Mutating a minibinder against a bacteriocin-protection protein

We begin with a helical minibinder of 63 residues, modelled against a bacterial bacteriocin-protection protein of the YdeI/OmpD-associated family, or possibly one domain of it.

The target: MQIKFFKSKNEFHKWLQKNHDKASEVWIGFYKKDSGKKGITNQEALDEALCFGWIDGIRKAVDEISYCNRYTPRTTRSKWSKINTEHVQRLMKDGLIQPAGLAAVNAAKADGRWDAAYASPKNSEVPEEFLKQLKKNKKASATFKKLDRRNLFSIAYRLQNAKKQETRDRMIQRFIEKLEQGEPIV

The starting design: SEELKEFIKSLYEKGIRSEKEMLEEYQKYLEENYGFSGMSPETKLMLSLAFYNAVEEFWDELQ

Computed backbone of the complex, before any changes:
């Protein structure tokens, strides 16, 4: 049971390139922020692991200045959290996901684990700012009520992942115009 | 990401302006590098939505 302290995300990336399909685990050490020591951050390690279809698990204290987490390959039983699906979506948007990471996503989608992570009630994730503008347009509202889950997910996803308010406002207007014409978003 | 922004920028430099045409080019890139045609419909959807958002964000940075 050896704890590895990676110097950087690139060092862990290289380790994953060699070992992601051969190793059963790695225990990664992290220095606490007040330690004065540098190394891979927890977020950097999680991002790299997700890119290769790995996930973090048990956290343990090592000493007064460090702790570790166990990282393992995902299995067909590994659950997906909403937070980790969002991380993977960002990594896919940025072109960082590796084939093994895509395979883990595809497996989760094929057996329902991905949808379970997104299993929020129907319109609960559609932003309120969109619903307020939607209510002002009767034709668009009627179309919206008929939208399937794929379209509702698409509206919620795009609006929640737009960083600037100007971008969200523009997208809301475009969505409402499309719905007013009786058209779905996707 | 800087890679996705550079990809979108390269399309603009080639005179490709339609979001639909840009998505088609991105899907070709994904096929060549990641086997896009073999991905689940949901993964294809999420990659397409992420691309559309990137196009919108890039436009905002030019303004």
């Amino acid at each position: 049971m050896q704890i590895k302290f990676f110097k950087s995300k690139n060092e862990f990336h290289k380790w994953l390139q060699k070992n992601h399909d051969k190793a059963s685990e790695v225990w990664i050490g992290f220095y606490k922020k007040d330690s004065g020591k540098k190394g891979i951050t927890n977020q950097e390690a999680l991002d790299e692991a997700l890119c290769f279809g790995w996930i973090d698990g048990i956290r343990k204290a090592v000493d007064e200045i460090s702790y570790c987490n166990r990282y393992t390959p995902r299995t067909t039983r590994s659950k997906w959290s909403k937070i980790n699906t969002e991380h993977v979506q960002r990594l896919m948007k940025d072109g960082l996901i590796q084939p093994a990471g895509l395979a883990a996503v595809n497996a989760a989608k094929a057996d329902g684990r991905w949808d379970a992570a997104y299993a929020s009630p129907k319109n609960s994730e559609v932003p309120e700012e969109f619903l307020k503008q939607l209510k002002k347009n009767k034709k668009a509202s009627a179309t919206f009520k008929k939208l399937d889950r794929r379209n509702l997910f698409s509206i919620a996803y795009r609006l929640q992942n737009a960083k600037k308010q100007e971008t969200r406002d523009r997208m809301i207007q475009r969505f409402i115009e499309k719905l007013e014409q009786g058209e779905p978003i996707v | 990401s800087e890679e996705l922004k550079e990809f979108i920028k390269s399309l603009y430099e080639k005179g490709i302006r339609s979001e639909k045409e840009m998505l088609e080019e991105y899907q070709k890139y994904l096929e060549e590098n990641y086997g896009f045609s073999g991905m689940s419909p949901e993964t294809k959807l999420m990659l397409s939505l992420a691309f559309y958002n990137a196009v919108e964000e890039f436009w905002d940075e030019l303004q």

The binder rests mainly on its third helix. Its L45, M46 and L49 cover a target helix bearing R150, F153, S154, Y157 and R158, and its N53 hydrogen-bonds to that R158. Farther along, binder E56 and D60 face a target helix bearing T167, R170, M171 and R174. All structures and outcomes here are computed, and none has been measured.

The first variant is S40Q/M46F/L49V/E61M. Binder S40, in a loop, hydrogen-bonds to target N106, M46 and L49 meet target F153, and E61 has no steady partner. Do these mutations make a better binder? No, a worse one, by prediction. No reliable pose emerges. Shortening L49 may loosen the packing, but we cannot separate the four changes.

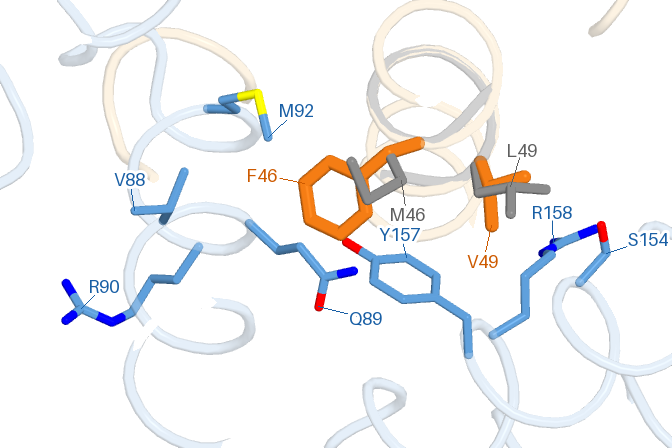
L49V and M46F on the earlier pose near target M92, Y157 and R158, with old side chains gray, new ones orange and target residues blue. Throughout, dashed lines are the polar contacts of just the one model drawn; the text follows the consensus of the predictions, so the two can differ.

Binder Y52, on the third helix, lies against target R158. Up, down, or flat: how does Y52L affect predicted binding? Up, and it becomes the running best. Leucine still meets R158, though binder D60 loses touch with target T167. The ring seems unnecessary, perhaps because leucine suits the hydrocarbon stem of arginine.

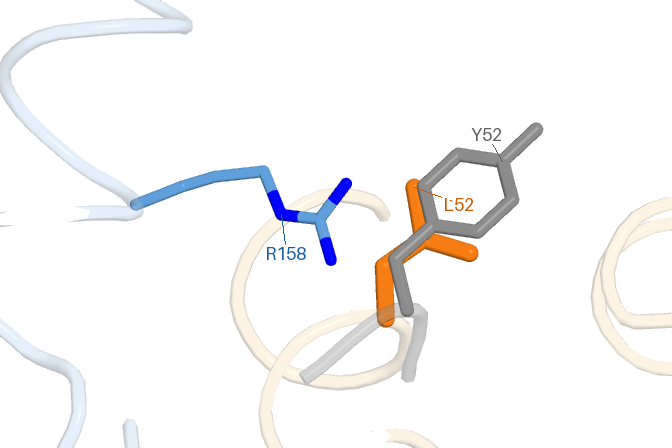
Y52L beside target R158.

Binder E57 hydrogen-bonds to the backbone of target loop residues K163 and K164, and bonds to and rests against target T167. Is E57L predicted to bind more strongly? No, far more weakly, with no trustworthy placement. This mutation stands alone, so we can blame it. Leucine's side chain cannot accept hydrogen bonds, which probably costs the binder its hold on the loop.

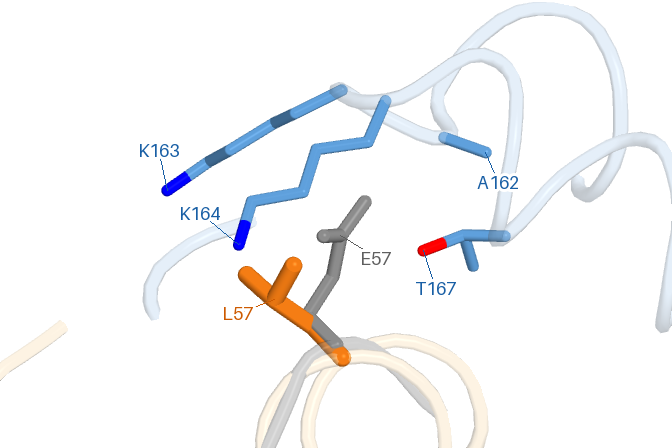
E57L on the earlier pose near target K163, K164 and T167.

Say we engineer L45V/L49A/E56P/D60E into the third helix. Binder L45 and L49 cover target F153, while E56 and D60 form salt bridges with target R170. Gain, loss, or no real change? A predicted loss, and the pose is uncertain. Smaller side chains may leave gaps, and proline may distort the helix.

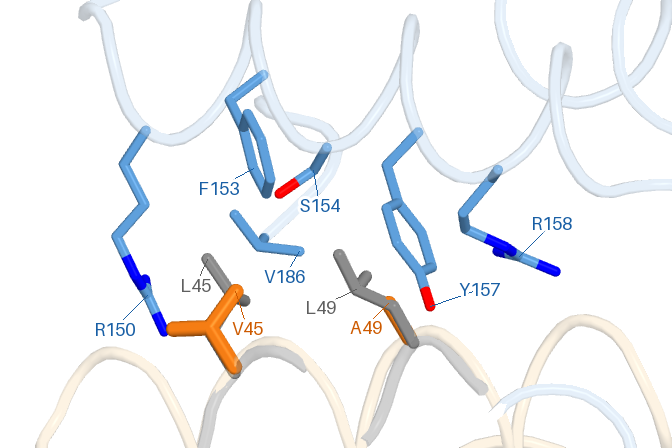
L49A and L45V on the earlier pose near target R150, F153 and Y157.

Would you expect L4Q/L49V/L52D/E57F to destabilise the complex? Binder L4 has no steady partner, L49 and L52 meet target R158, and E57 holds the target loop. Yes, the complex is predicted to be greatly destabilised, with no clear arrangement. After E57L, losing that glutamate is a natural suspect.

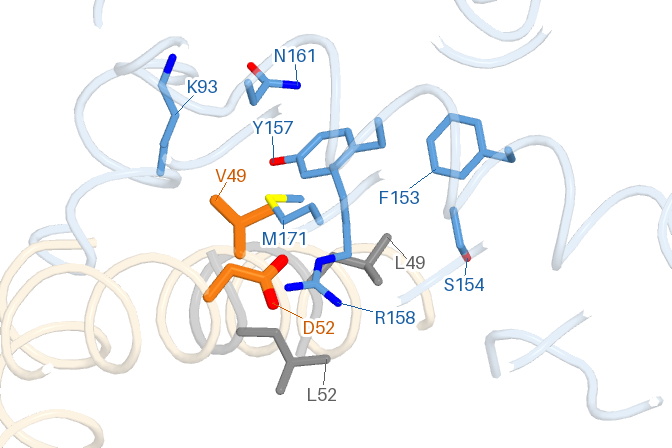
L49V and L52D on the earlier pose near target F153, Y157 and R158.

Binder E2 makes no lasting contact, whereas E56 pairs with target R170 and R174. Does E2R/E56R make a better binder? No, it is predicted to be far worse, and cannot be placed reliably. An arginine facing two target arginines would plausibly be repelled.

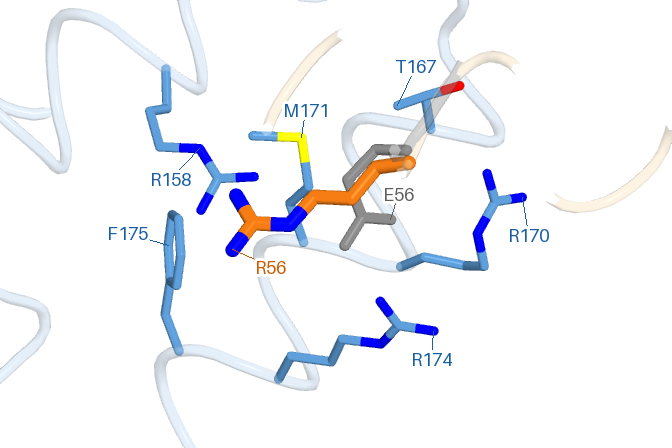
E56R on the earlier pose near target R170 and R174.

Consider E3Y/L45Y/M46W. Binder E3, on the first helix, hydrogen-bonds to target H13 and Q98, L45 meets target R150 and F153, and M46 now leans on target M92. Is predicted binding up, down, or flat? Sharply down, without a dependable pose. The large rings may crowd the interface, though losing E3's bonds could also matter.

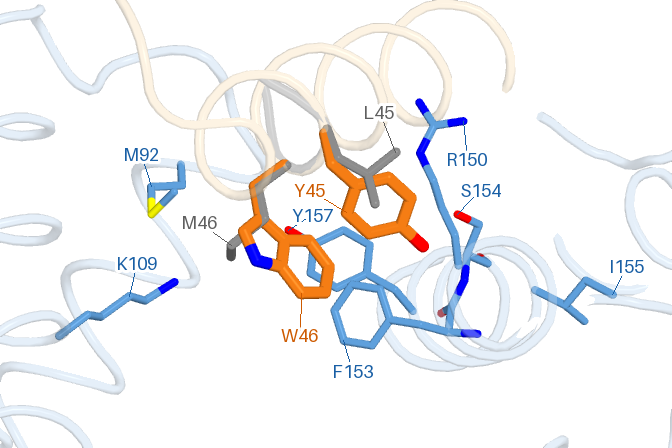
M46W and L45Y on the earlier pose near target M92, R150 and F153.

Binder G38, in the loop, has no steady partner, while M46 and L47 touch target M92 and L102 respectively. Is G38K/M46F/L47K predicted to bind more strongly? No, it appears comparable, so the running best stays. The binder shifts, its F46 reaches target F153 and Y157, its Y34 leaves target P99, and neither lysine finds a partner. Gains and losses may cancel.

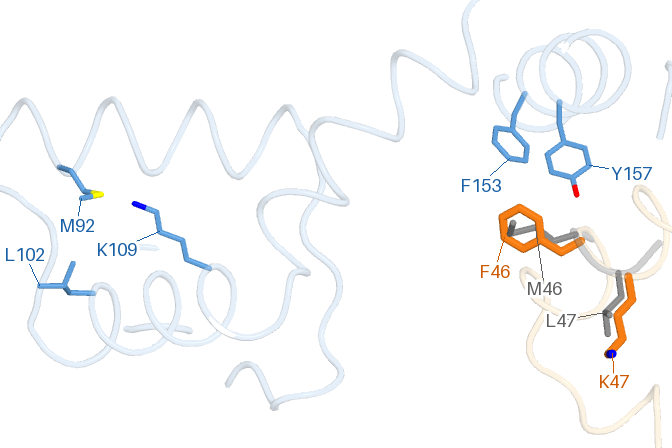
M46F and L47K with target M92, L102, F153 and Y157.

Say we introduce T43N/E56D. Binder T43 hydrogen-bonds to target N106, and E56 lies against target M171 while bridging R170 and R174. Gain, loss, or no real change? A predicted loss, with the placement unresolved. Aspartate keeps the charge but may present it poorly on a shorter arm, and T43N could share the blame.

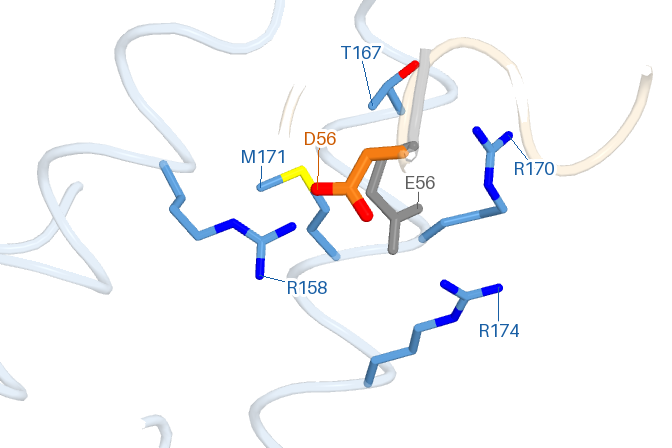
E56D on the earlier pose near target R170, M171 and R174.

Would you expect S1N/L49V/E56Q/E57Y to destabilise the complex? Binder S1 grazes target L96, L49 sits by target F153 and Y157, and the glutamates hold the target's arginines and loop. Yes, severely, in the prediction, and no convincing pose appears. Removing E57 could be enough to explain it, but several contacts are at stake.

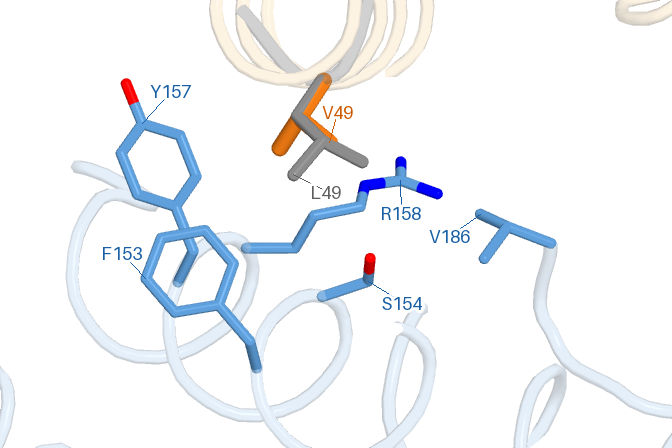
L49V on the earlier pose near target F153, S154, Y157 and R158.

On the third helix, binder P41 has no steady contact, L47 meets target L102, and A50 only brushes target Y157. Does P41S/L47Y/A50I make a better binder? Yes, by prediction, and all three mutations join Y52L in the running best. In a shifted pose, S41 hydrogen-bonds to target S81 and touches I83, Y47 bonds to the backbone of target R59, and I50 packs against Y157. Binder N33 and Y34 reach target K32 and R59, while contacts with target M92 and P99 go. Isoleucine may fill space that alanine leaves empty, but the credit belongs to the set.

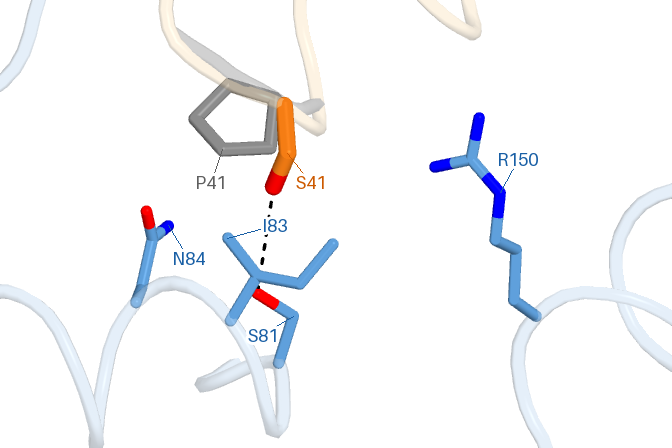
P41S near target S81 and I83, with the old binder laid onto the new pose.

Now take G35S/S40N/S41L. Binder G35 bonds through its backbone to target R59 and Y67, S40 contacts target L46 and D56, and S41 bonds to target S81. Up, down, or flat? Predicted binding is far down, and the pose is in doubt. Replacing glycine may strain the binder's loop, and leucine lacks serine's hydroxyl.

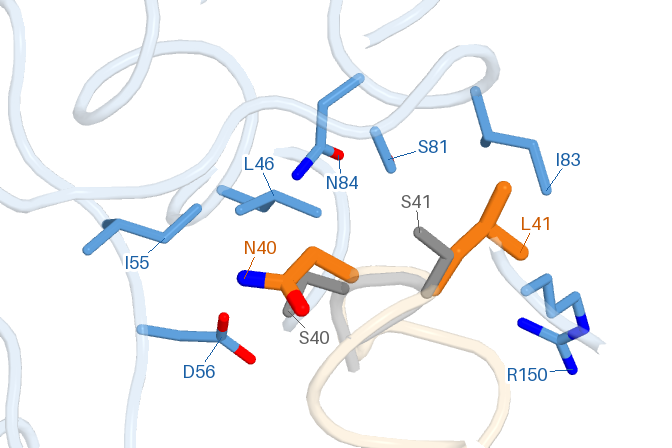
S40N and S41L on the earlier pose near target L46, D56 and S81.

Binder E42 hydrogen-bonds to target S81 and N84, L52 meets target R158, and E56 nestles among target T167, R170, M171 and R174. Is E42M/L52V/E56Y predicted to bind more strongly? No, far more weakly, with no secure placement. Tyrosine at 56 may be too bulky, and it removes salt bridges with nothing to replace them.

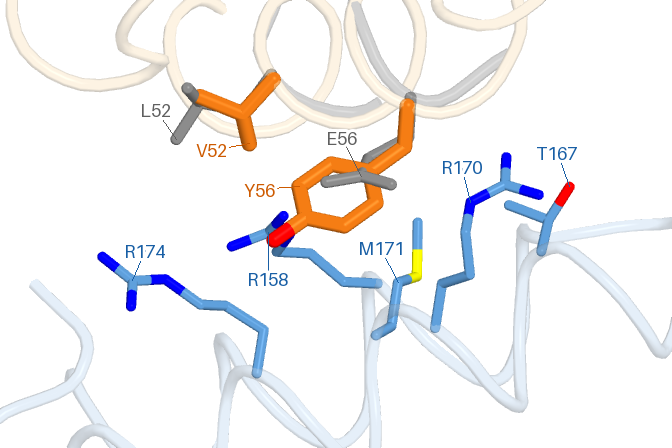
E56Y and L52V with target R158, R170 and R174.

Say we change those same glutamates more gently, with E42D/E56N. Gain, loss, or no real change? A predicted loss. Binder D42 keeps the bond to target N84 but loses S81. Binder N56 touches target M171 and hydrogen-bonds to R174, but the salt bridges are gone. Poorer charge pairing may be the cost, even though binder M46 gains target Y157.

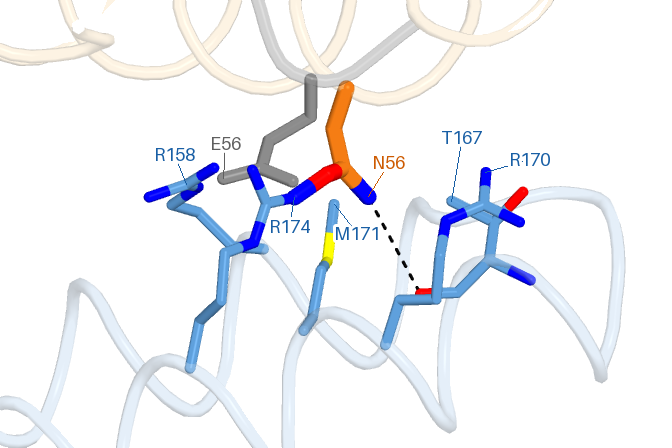
E56N with target R170, M171 and R174.

Would you expect E19K/S41H/E42L/T43S to destabilise the complex? Binder E19, on the second helix, now pairs with target R158, S41 and E42 bond to target S81, and T43 bonds to target D56. Yes, the predicted damage is large, leaving no credible pose. Lysine may repel R158, while the other mutations may disturb a cluster of hydrogen bonds.

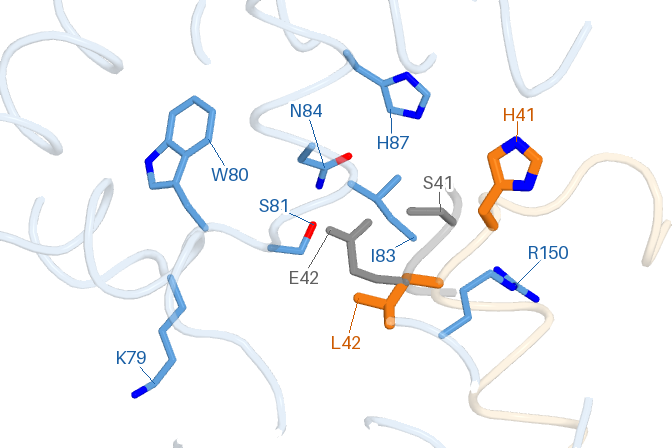
E42L and S41H with target S81, I83 and N84.

Binder G38 skims target N42, L46 and R59, and E42 still bonds to target S81 and N84. Does G38K/E42F make a better binder? Yes, says the prediction, and both mutations enter the running best. The pose moves: F42 packs against target F153, binder M46 meets F153 and Y157, and binder S41 bonds to target R150. Binder E19, N33 and Y34 lose polar contacts, and K38 has no steady partner. A larger hydrophobic cluster around F153 is a plausible reason, although E42F is never tested alone.

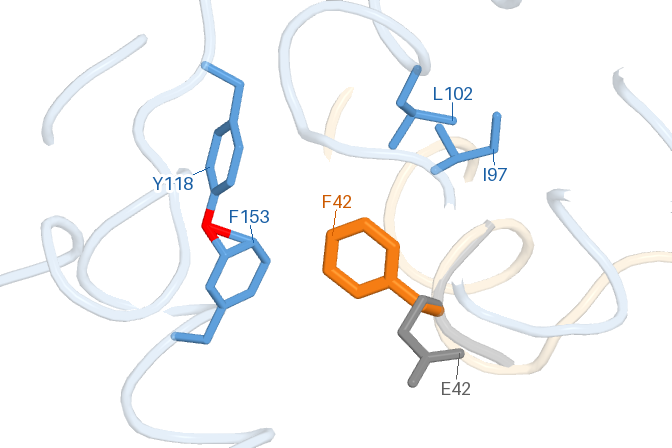
E42F near target F153, with the old binder laid onto the new pose.

Next comes Y34K/E56A/W59E/D60T. Binder Y34 grazes target A110, E56 bridges target R170 and R174, W59 has no steady contact, and D60 pairs with R170 but lies near the like charge of target E166. Up, down, or flat? Predicted binding is far up, and the running best takes all four.

The binder shifts again, and its E59 now makes the salt bridges to R170 and R174, while A56 keeps the backbone bond to R170. Binder T60 rests against E166 and hydrogen-bonds to target T167 and R170, and K34 has no steady partner. Binder L52 gains a backbone bond to target R158, and N53 gains packing against target M171. Unlike the earlier variants at 56, this one supplies a new acid a helical turn away. That, with less repulsion at 60, probably explains the gain, though no mutation is isolated.

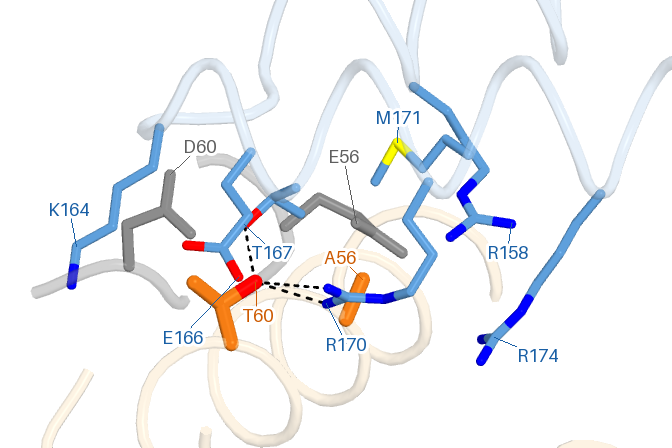
E56A and D60T with target E166, T167, R170 and R174.

Is E19D/A56D/E57Q/Q63Y predicted to bind more strongly? Binder E19 lightly touches target R158, A56 bonds through its backbone to target R170, E57 holds the target loop, and Q63 brushes target E166 and R170. No, it appears to bind far more weakly, and its position is unclear. Glutamine may hold the loop less well than glutamate, and aspartate is a poorer helix former than alanine.

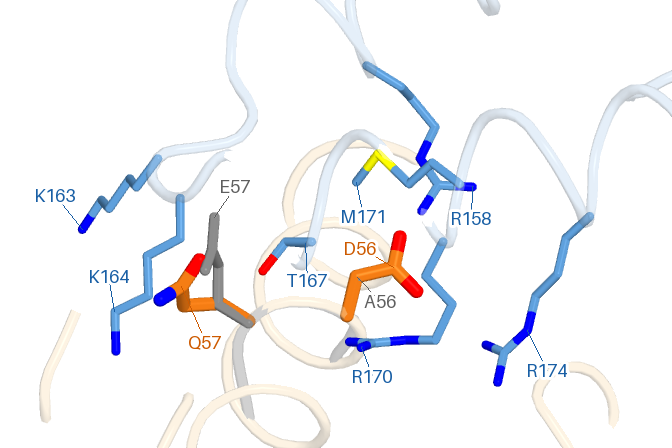
A56D and E57Q on the earlier pose near target K163, K164, T167 and R170.

The best design overall therefore carries Y34K/G38K/P41S/E42F/L47Y/A50I/Y52L/E56A/W59E/D60T. It is predicted to bind far better than the start, with a confidently modelled interface.

Its sequence: SEELKEFIKSLYEKGIRSEKEMLEEYQKYLEENKGFSKMSSFTKLMYSLIFLNAVAEFETELQ

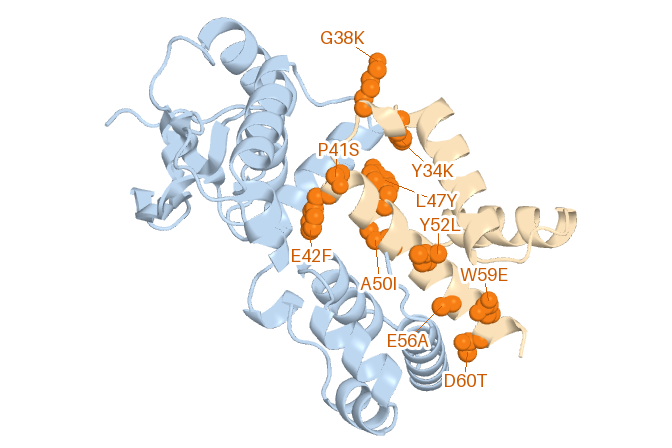
The whole final complex, with the target pale blue, the binder pale orange and side chains that differ from the start as orange spheres.

So what does this target want? The predictions favor a helix that is largely hydrophobic along one part of its binding face and polar along the rest. Binder F42, M46, L49 and I50 cover target F153 and Y157, flanked by L45 against target R150 and V186 and a small hydroxyl at 41 bonding to R150. In the middle, leucine is preferred to tyrosine at 52, and binder N53 bonds to target R158 and N161.

At the polar end, the predictions favor glutamate at 57 for the backbone of target K163 and K164, and another glutamate within reach of target R170 and R174. The best arrangement seen puts that acid at 59, with alanine at 56 and neutral threonine at 60 beside target E166. They argue against replacing E57, or removing E56 without supplying a new acid nearby. More tentatively, since these mutations come only in groups, they disfavor shrinking L49, putting large rings at both 45 and 46, and placing proline, arginine or tyrosine at 56.